# Fitting a nanobody to a conjugal transfer protein

A tryptophan on a helix is the landmark of this site on the conjugal transfer protein from Nocardioides albidus. The site also takes in a hydrophobic stretch of strand and a loop where acidic and greasy residues are interleaved. Every complex described here was modelled, and every binding outcome was predicted from those models rather than measured.

Target sequence: MARHPATPTHLSDMQSRHMRITMKRRAWEAIRSEVAAAPDDLETGGILLGKDTNGGVTISVAGDPGPNAVHEPTRFLRDLNHAQRVAAAGWEHDQSVWVGEWHTHPRSNPVPSPIDIDSYLRHLADDELEFDCFISIIVSPSYEPAVAACWVVTRDAATLTPLTIESDTA

Starting nanobody (VHH): QVQLVESGGGLVQAGGSLRLSCAASRSISGFNRLGWYRQAPGKQRELVADISSRGRTNYADSVKGRFTIARDNAKNTAYLQMNSLKPEDTAVYYCNARLRMPEGYDLWGQGTQVTVSS

A model of the two together, with the target as the first chain:
Amino acid sequence: MARHPATPTHLSDMQSRHMRITMKRRAWEAIRSEVAAAPDDLETGGILLGKDTNGGVTISVAGDPGPNAVHEPTRFLRDLNHAQRVAAAGWEHDQSVWVGEWHTHPRSNPVPSPIDIDSYLRHLADDELEFDCFISIIVSPSYEPAVAACWVVTRDAATLTPLTIESDTA
Amino acid sequence: QVQLVESGGGLVQAGGSLRLSCAASRSISGFNRLGWYRQAPGKQRELVADISSRGRTNYADSVKGRFTIARDNAKNTAYLQMNSLKPEDTAVYYCNARLRMPEGYDLWGQGTQVTVSS
């Protein structure tokens, strides 16, 4: 007589597993344009806006840093008022919502720092925001060509996840 | 601009029921919270009920057990079922929606009058 275990007991640890993260070409080009314009040794970045899709997230907007952002060699602090305006415009345009952030590591690998992780965990812990996960795209422009890594961050883990760039062909 | 339009208000006898609707001009699936506030003359606006994108509800103590909030993302509408109404429930009722943004962003409807006669 065969018996099967009915239910796995680790569902919370597996929620971000196998997520598909897709980015619109225009959003990727916005990141590339900002990285190209930024000083070589200072971090830059912005927010990411998108929508839940089948088994993942599609990112439609990568925001610019705004005039009052703080750019340091190992820290980027977004211009909050600018980020809010970017988010409001995205909502008005295609109902995209805040899904994550991007920033650069000018002289290090594209792995979240402890400061990055602490920030993401604060957003994940904020019950008013209701994030299932937070998306972090980190670009290391010192590589040839520049390297980007996409991280899906949950309360339990930061998981390196493939990033697919969609075509915006007419 | 996203607009929220309330309906279903009116005059009702104490003990009666009303159902308020809040229709959004665009998809509400992206709103992380939808809710109802009320303001009686000379009083501050107070939360009545809200519901998260995942269906978690919160109610003011004064309405618990009498009012039920629901959201229907397919119809872009939130509902407030108000049962066992009391004269103290007389107020303008406002729909509120919160978008997931850095530091939040609130949208408000124009309000609908609910009057409960004794």

Numbering is sequential along each chain, with no antibody scheme applied. At the start, the binder's Val2, Phe31 and Leu99 gathered around that tryptophan, Trp91. CDR3 lay against the target's helix and strand, while polar residues of CDR1 and CDR2 faced the acidic loop. Each mutant was made from, and compared with, the best design up to that point, which I call the working design.

## CDR3 along the helix, CDR1 at the loop

The first mutant paired P102V with E103P, and these changes made the binder's predicted binding worse. In CDR3, Pro102 had rested on the target's Ile47 and Trp98, with its backbone hydrogen-bonded to Gln84, while the binder's Glu103 leaned on target Leu80. The mutant could not be placed on the target reliably. Proline restricts the backbone, so shifting it by one position may have reshaped the loop, although neither change was tested alone.

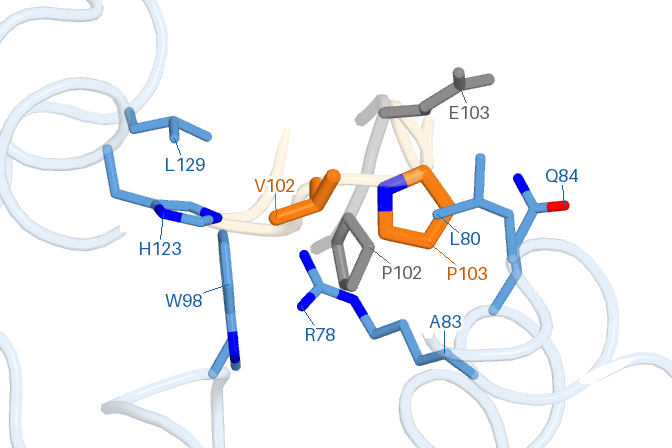
P102V and E103P, with old side chains in gray, new ones in orange, and target residues including Leu80, Gln84 and Trp98 in blue. The close-ups each come from a single predicted structure, whose polar contacts are dashed; the text counts only contacts that most of the models share.

The way I see it, N32T in CDR1 was a large gain for predicted binding, and it entered the working design. Asn32 had hydrogen-bonded to the backbone of target Glu128, whereas Thr32 only grazed the target's Glu128, Leu129 and Glu130. Over in CDR3, Met101 and Glu103 both gained packing against target Gln84. The local contacts don't explain so large an effect, but perhaps the compact, branched threonine let the whole binder settle differently.

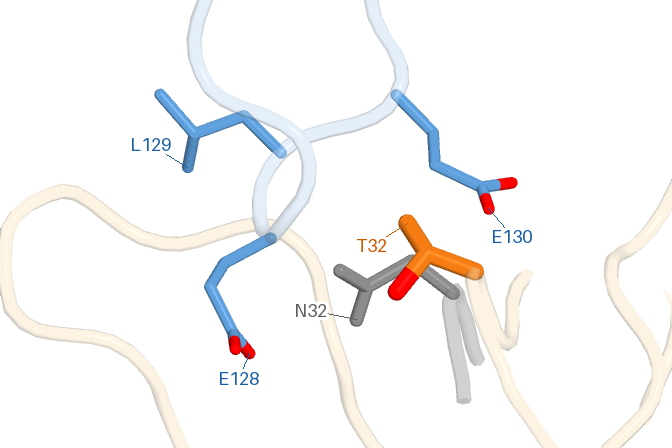
N32T beside the target's Glu128, Leu129 and Glu130.

After M101S and E103Y, the binder was predicted to hold on about as tightly as the working design, so neither was kept. Met101 had spread across the target's Gln84, Ala87, Ala88 and Trp91, and serine replaced that with a hydrogen bond to Gln84. Tyr103 kept the glutamate's contacts and also reached target Asn81. The neighbouring binder residues Arg100 and Pro102 each traded contacts too, so gains and losses may have cancelled.

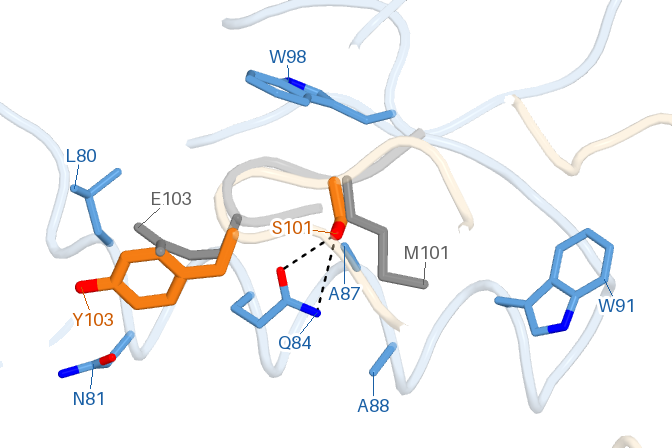
M101S and E103Y with the target's Leu80, Asn81, Gln84, Ala87, Ala88 and Trp91.

Against the working design, the Y105I mutant lost on predicted affinity. Tyr105 in CDR3 had only brushed target Gln84, and isoleucine found no lasting contact. The binder's Met101 came away from target Gln84 and Trp91, and its Pro102 left target Ala83, though it gained a backbone hydrogen bond to Gln84. I suspect the tyrosine ring helped position the rest of CDR3, a job that needs little direct contact with the target.

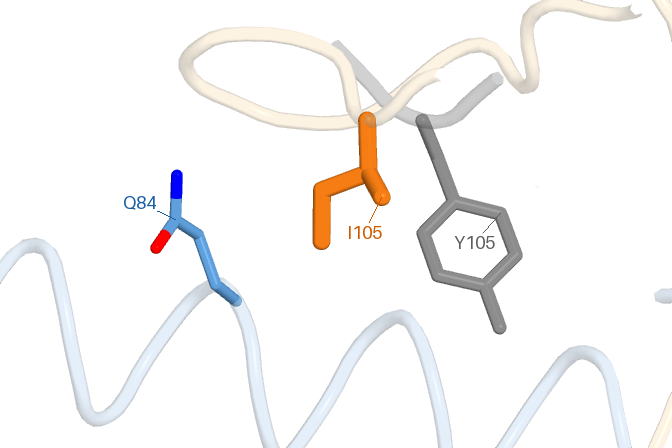
Y105I near the target's Gln84.

## The strand and the acidic loop

Combining F31I with R100F made the modelled binding much worse, and no dependable bound arrangement emerged. Phe31 in CDR1 had lain against target Trp91. Arg100 in CDR3 had nestled against the target's Val97, Leu129 and Phe131 while hydrogen-bonding to the backbone of Trp98 and Glu130. Arginine suits such a spot because it has a greasy stem and a tip that donates hydrogen bonds. Phenylalanine lacks that tip, a plausible cause, though this pair could not separate the two changes.

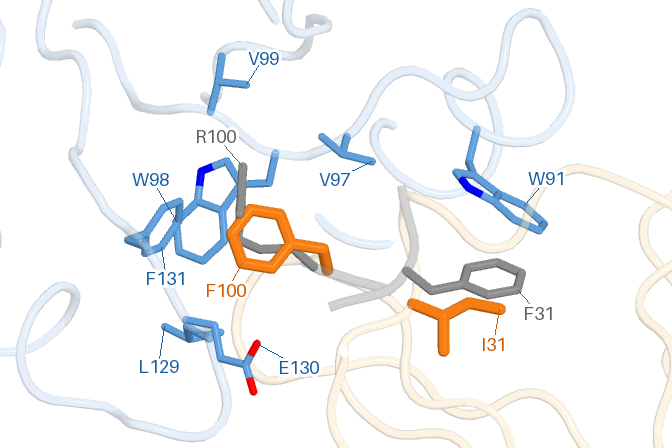
F31I and R100F with the target's Trp91, Val97, Trp98, Leu129, Glu130 and Phe131.

I read R54D, in CDR2, as a large loss for predicted binding. Arg54 had formed a salt bridge with target Asp132, and the aspartate instead put a negative charge near target Glu130. CDR3 also lost some packing on the helix, while binder Thr32 gained some on target Leu129. This was a single change, and the likely explanation is that attraction to the acidic loop became repulsion.

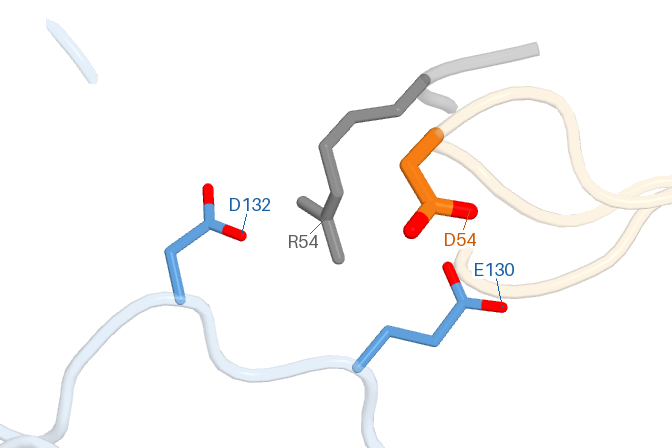
R54D with the target's Glu130 and Asp132.

With S52A and Y105L, the binder was expected to grip the target far more loosely than the working design did. Position 52 in CDR2 skimmed target Glu130 as either serine or alanine. Leu105 made no stable contact, and the binder's Met101 and Pro102 lost the same helix packing as with Y105I. A new salt bridge from binder Arg33 to target Glu128 evidently did not compensate. The repeated pattern suggests a supporting role for the tyrosine, but the contacts don't show why this drop was steeper.

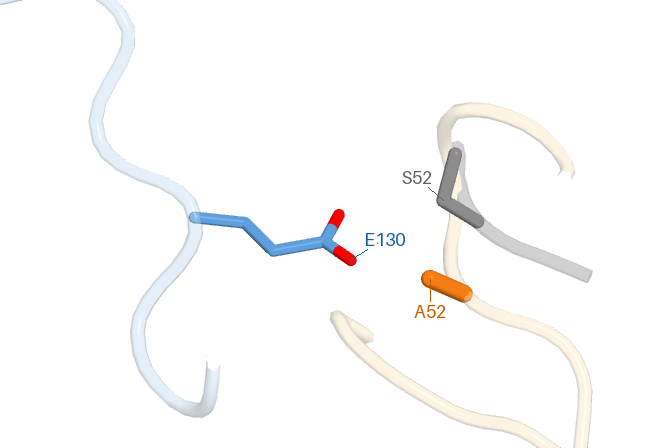
S52A next to the target's Glu130.

## CDR1 and the face of the helix

The mutant carrying T32F and M101L lost heavily to the working design on computed affinity, and its position on the target was uncertain. Phenylalanine put a large ring where threonine had lightly met the target's Glu128 to Glu130. Leucine put a branched side chain where flexible methionine had followed the helix. Either could have spoiled the fit.

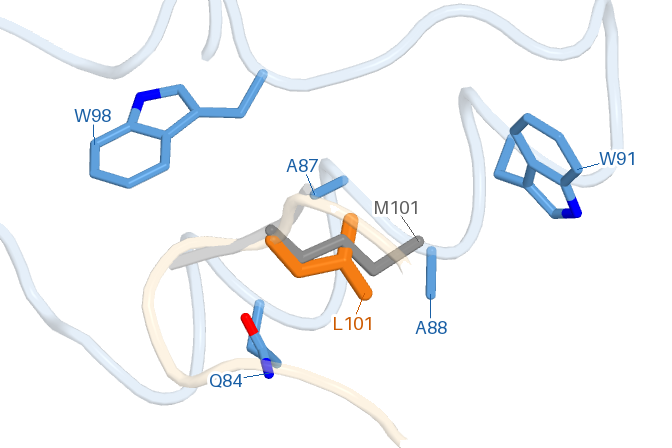
M101L with the target's Gln84, Ala87, Ala88, Trp91 and Trp98.

S27N left the binder's predicted binding essentially as it was, and it was not carried forward. Ser27 in CDR1 had been just within reach of target Trp91, and asparagine made no consistent contact. At the rim of the interface there was probably little to lose.

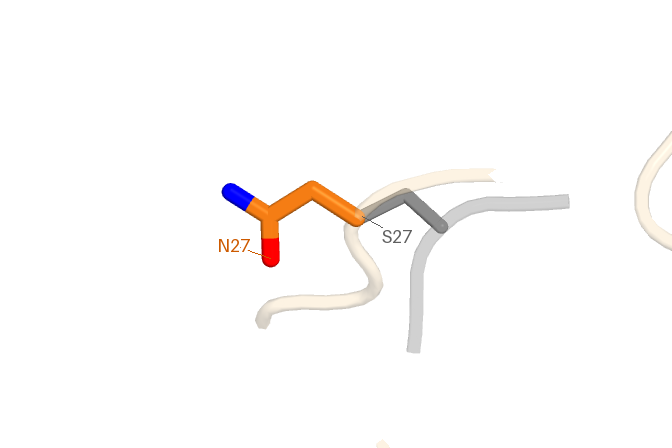
S27N, with no target residue near enough to be drawn.

To my eye, R26L with T32Y amounted to a severe loss for predicted binding. The binder's Arg26 had hydrogen-bonded to the backbone of target Glu92 and lain against Gln95, and a leucine side chain cannot make that bond. Tyrosine again brought a ring to binder position 32. Crowding at the acidic loop would fit both aromatic substitutions, but each had a partner change, and neither gave a trustworthy complex to inspect.

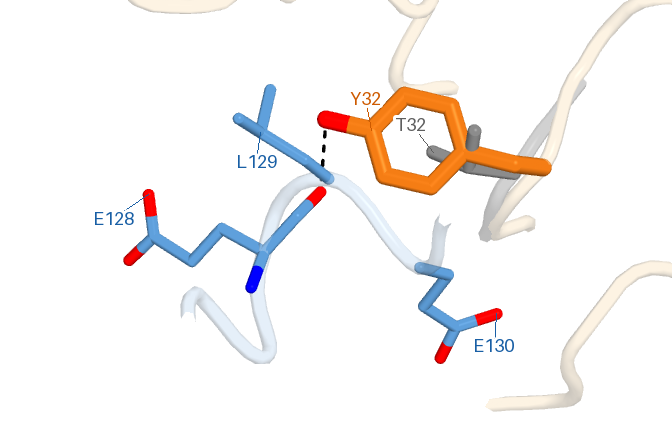
T32Y beside the target's Glu128, Leu129 and Glu130.

After M101A and E103N, the binder was predicted to hold the target more tightly, and both changes joined N32T in the working design. Ala101 gave up methionine's broad helix contact and only grazed the target's Ala87, Trp98 and Leu129. Asn103 preserved the contacts with target Leu80 and Gln84 and added a hydrogen bond to Asn81. Binder Arg33 gained a salt bridge to target Glu128, and binder Arg100 exchanged a backbone-to-backbone bond with target Trp98 for packing against it.

Dropping a negative charge may have helped at this acidic site. However, the earlier serine and tyrosine pair dropped it too and merely tied, so the particular shapes probably mattered as well.

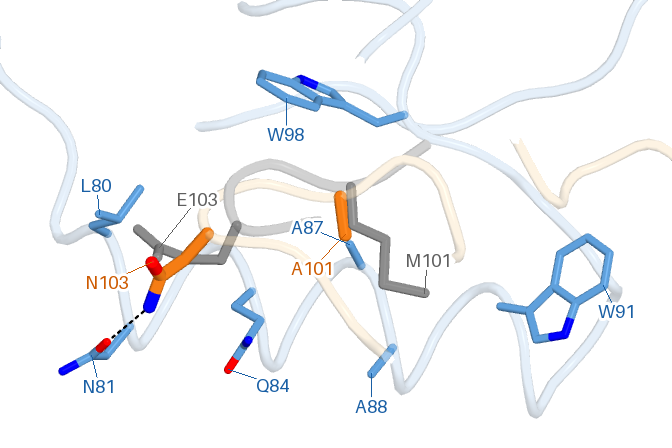
M101A and E103N with the target's Leu80, Asn81, Gln84, Ala87 and Trp98.

## Around the target's Trp91

Against the updated working design, the mutant with L99H and Y105S fell short on predicted affinity. His99 in CDR3 still lay against target Trp91, as leucine had. Tyr105 had by now settled on target Ala88, and serine lost that contact, only brushing Gln84. Binder Arg100 gained contacts with the strand, but binder Arg54 and Asn103 lost hydrogen bonding. Both changes reduced the nonpolar surface offered to the helix, which may account for the result.

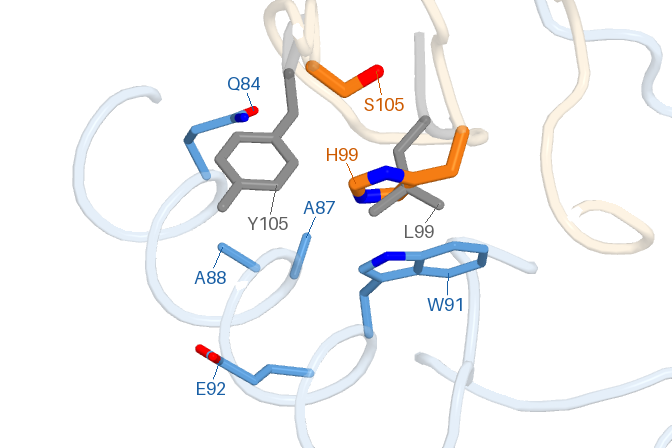
L99H and Y105S with the target's Gln84, Ala87, Ala88, Trp91 and Glu92.

Together, S27L and L99Q made the design a worse binder in the prediction. Leu27 touched target Trp91 as faintly as serine had, and Gln99 kept leucine's packing on it, so the contacts alone don't explain the loss. My guess is that the indole ring preferred a hydrocarbon neighbour at binder position 99, which would fit the histidine result too.

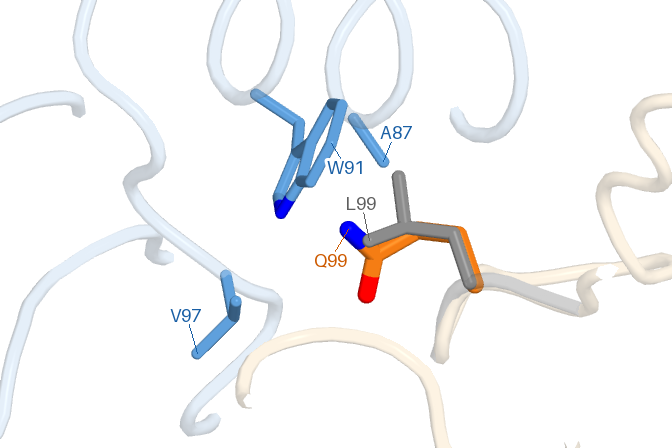
L99Q with the target's Ala87, Trp91 and Val97.

## CDR3 between the helix and the loop

As I see it, R100K with Y105P was a major loss for computed binding. Binder Arg100 had hydrogen-bonded to the backbone of the target's Trp98, Leu129 and Glu130 and packed among Trp98, Leu129 and Phe131. Lysine kept only the Phe131 contact. Pro105 met target Gln84 instead of Ala88, and the binder's Arg56, Asn103 and Gly104 lost polar contacts. Positive charge alone apparently could not replace arginine's flat, branched tip, though the proline may share the blame.

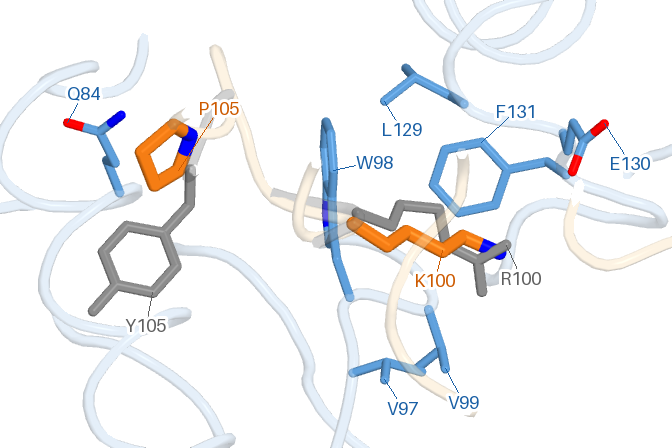
R100K and Y105P with the target's Gln84, Trp98, Leu129, Glu130 and Phe131.

Once R54K and R100M were in, the modelled hold on the target was looser than the working design's. Lys54 kept the salt bridge to target Asp132 but lost the hydrogen bonds to the backbone of Glu130 and Phe131. Met100, like lysine before it, retained only packing on target Phe131. At both positions the substitute mimicked part of arginine and missed its bonds to the target backbone, which I take to be the likely cost.

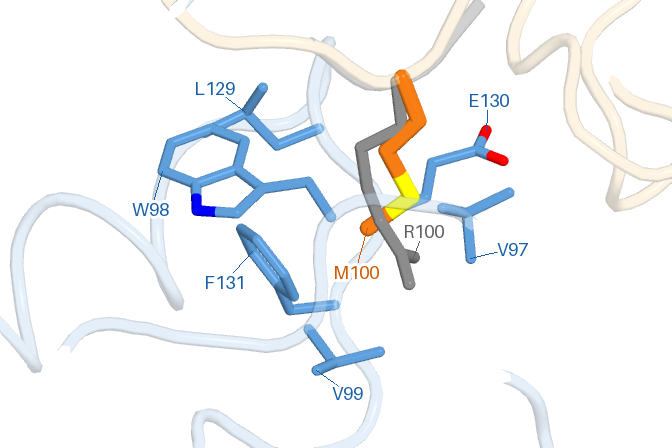
R100M with the target's Val97, Trp98, Leu129, Glu130 and Phe131.

Set against the working design, the mutant with F31I and G104F won on predicted affinity, and both changes were kept. Ile31 still rested on target Trp91, and binder Ser29 gained a backbone hydrogen bond to that residue. Phe104 preserved glycine's backbone bond to target Gln84 and laid its ring against Glu128 and Leu129, linking helix and loop. The bonds from binder Arg54 to target Phe131 and from binder Asn103 to target Asn81 were lost.

New packing where glycine had offered no side chain is an appealing explanation, but neither change was isolated. Since isoleucine was tolerated here, R100F also looks the likelier culprit in its earlier pairing with F31I.

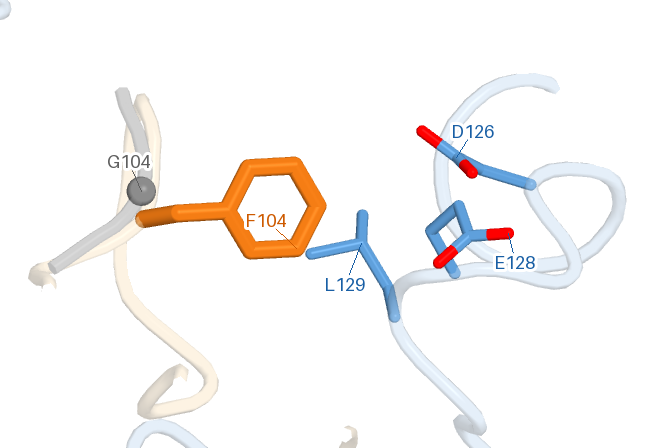
G104F with the target's Asp126, Glu128 and Leu129.

T32H plus R100F made predicted binding far worse, leaving no convincing placement for the binder. In the working design, Thr32 had come to hydrogen-bond to the backbone of target Glu128 and press against Glu130, while binder Arg100 still tied the target's strand to its loop. Rings at these positions probably disrupted those contacts, though their separate effects are unknown.

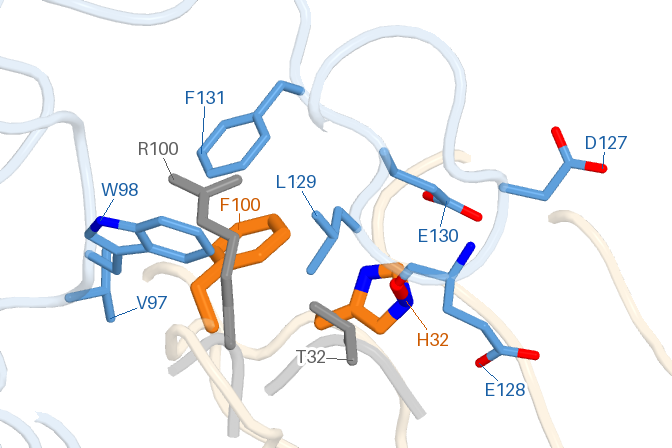
T32H and R100F with the target's Trp98, Glu128, Leu129, Glu130 and Phe131.

## The interface as a whole

The best design overall carried F31I, N32T, M101A, E103N and G104F. It was predicted to bind far better than the starting nanobody, and its interface was modelled with confidence.

Final sequence: QVQLVESGGGLVQAGGSLRLSCAASRSISGITRLGWYRQAPGKQRELVADISSRGRTNYADSVKGRFTIARDNAKNTAYLQMNSLKPEDTAVYYCNARLRAPNFYDLWGQGTQVTVSS

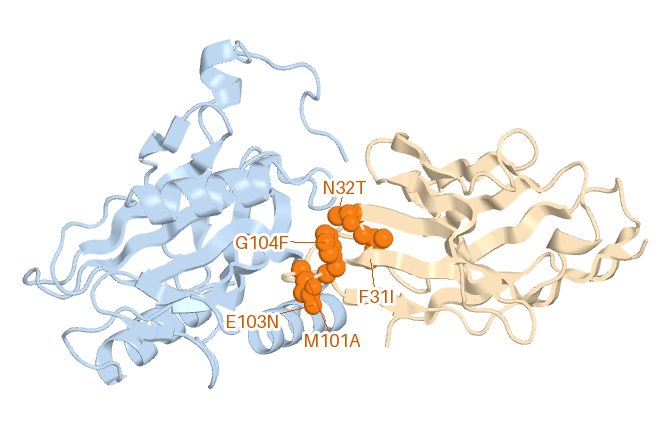
The whole final complex, with the target in pale blue, the binder in pale orange, and side chains that differ from the start as orange spheres.

On the helix, the predictions favor nonpolar company for target Trp91, supplied by the binder's Val2, Ile31, Leu99 and Leu107, with Tyr105 resting on target Ala88. At the strands, they favor binder Pro102 against target Ile47 and Trp98, and an arginine at binder position 100 that both packs and bonds to the target backbone. At the acidic loop, they favor a compact threonine at binder position 32 and a positive residue, preferably arginine, at 54. A small Ala101, a neutral polar Asn103 and an aromatic Phe104 complete the favored CDR3, though each arrived as half of a pair.

The clearest things to avoid in the binder, from single changes, are a negative charge at 54 and trading Tyr105 for isoleucine. Paired changes also argue against rings at 32, polar residues at 99, moving the proline from 102 and replacing Arg100, even with lysine.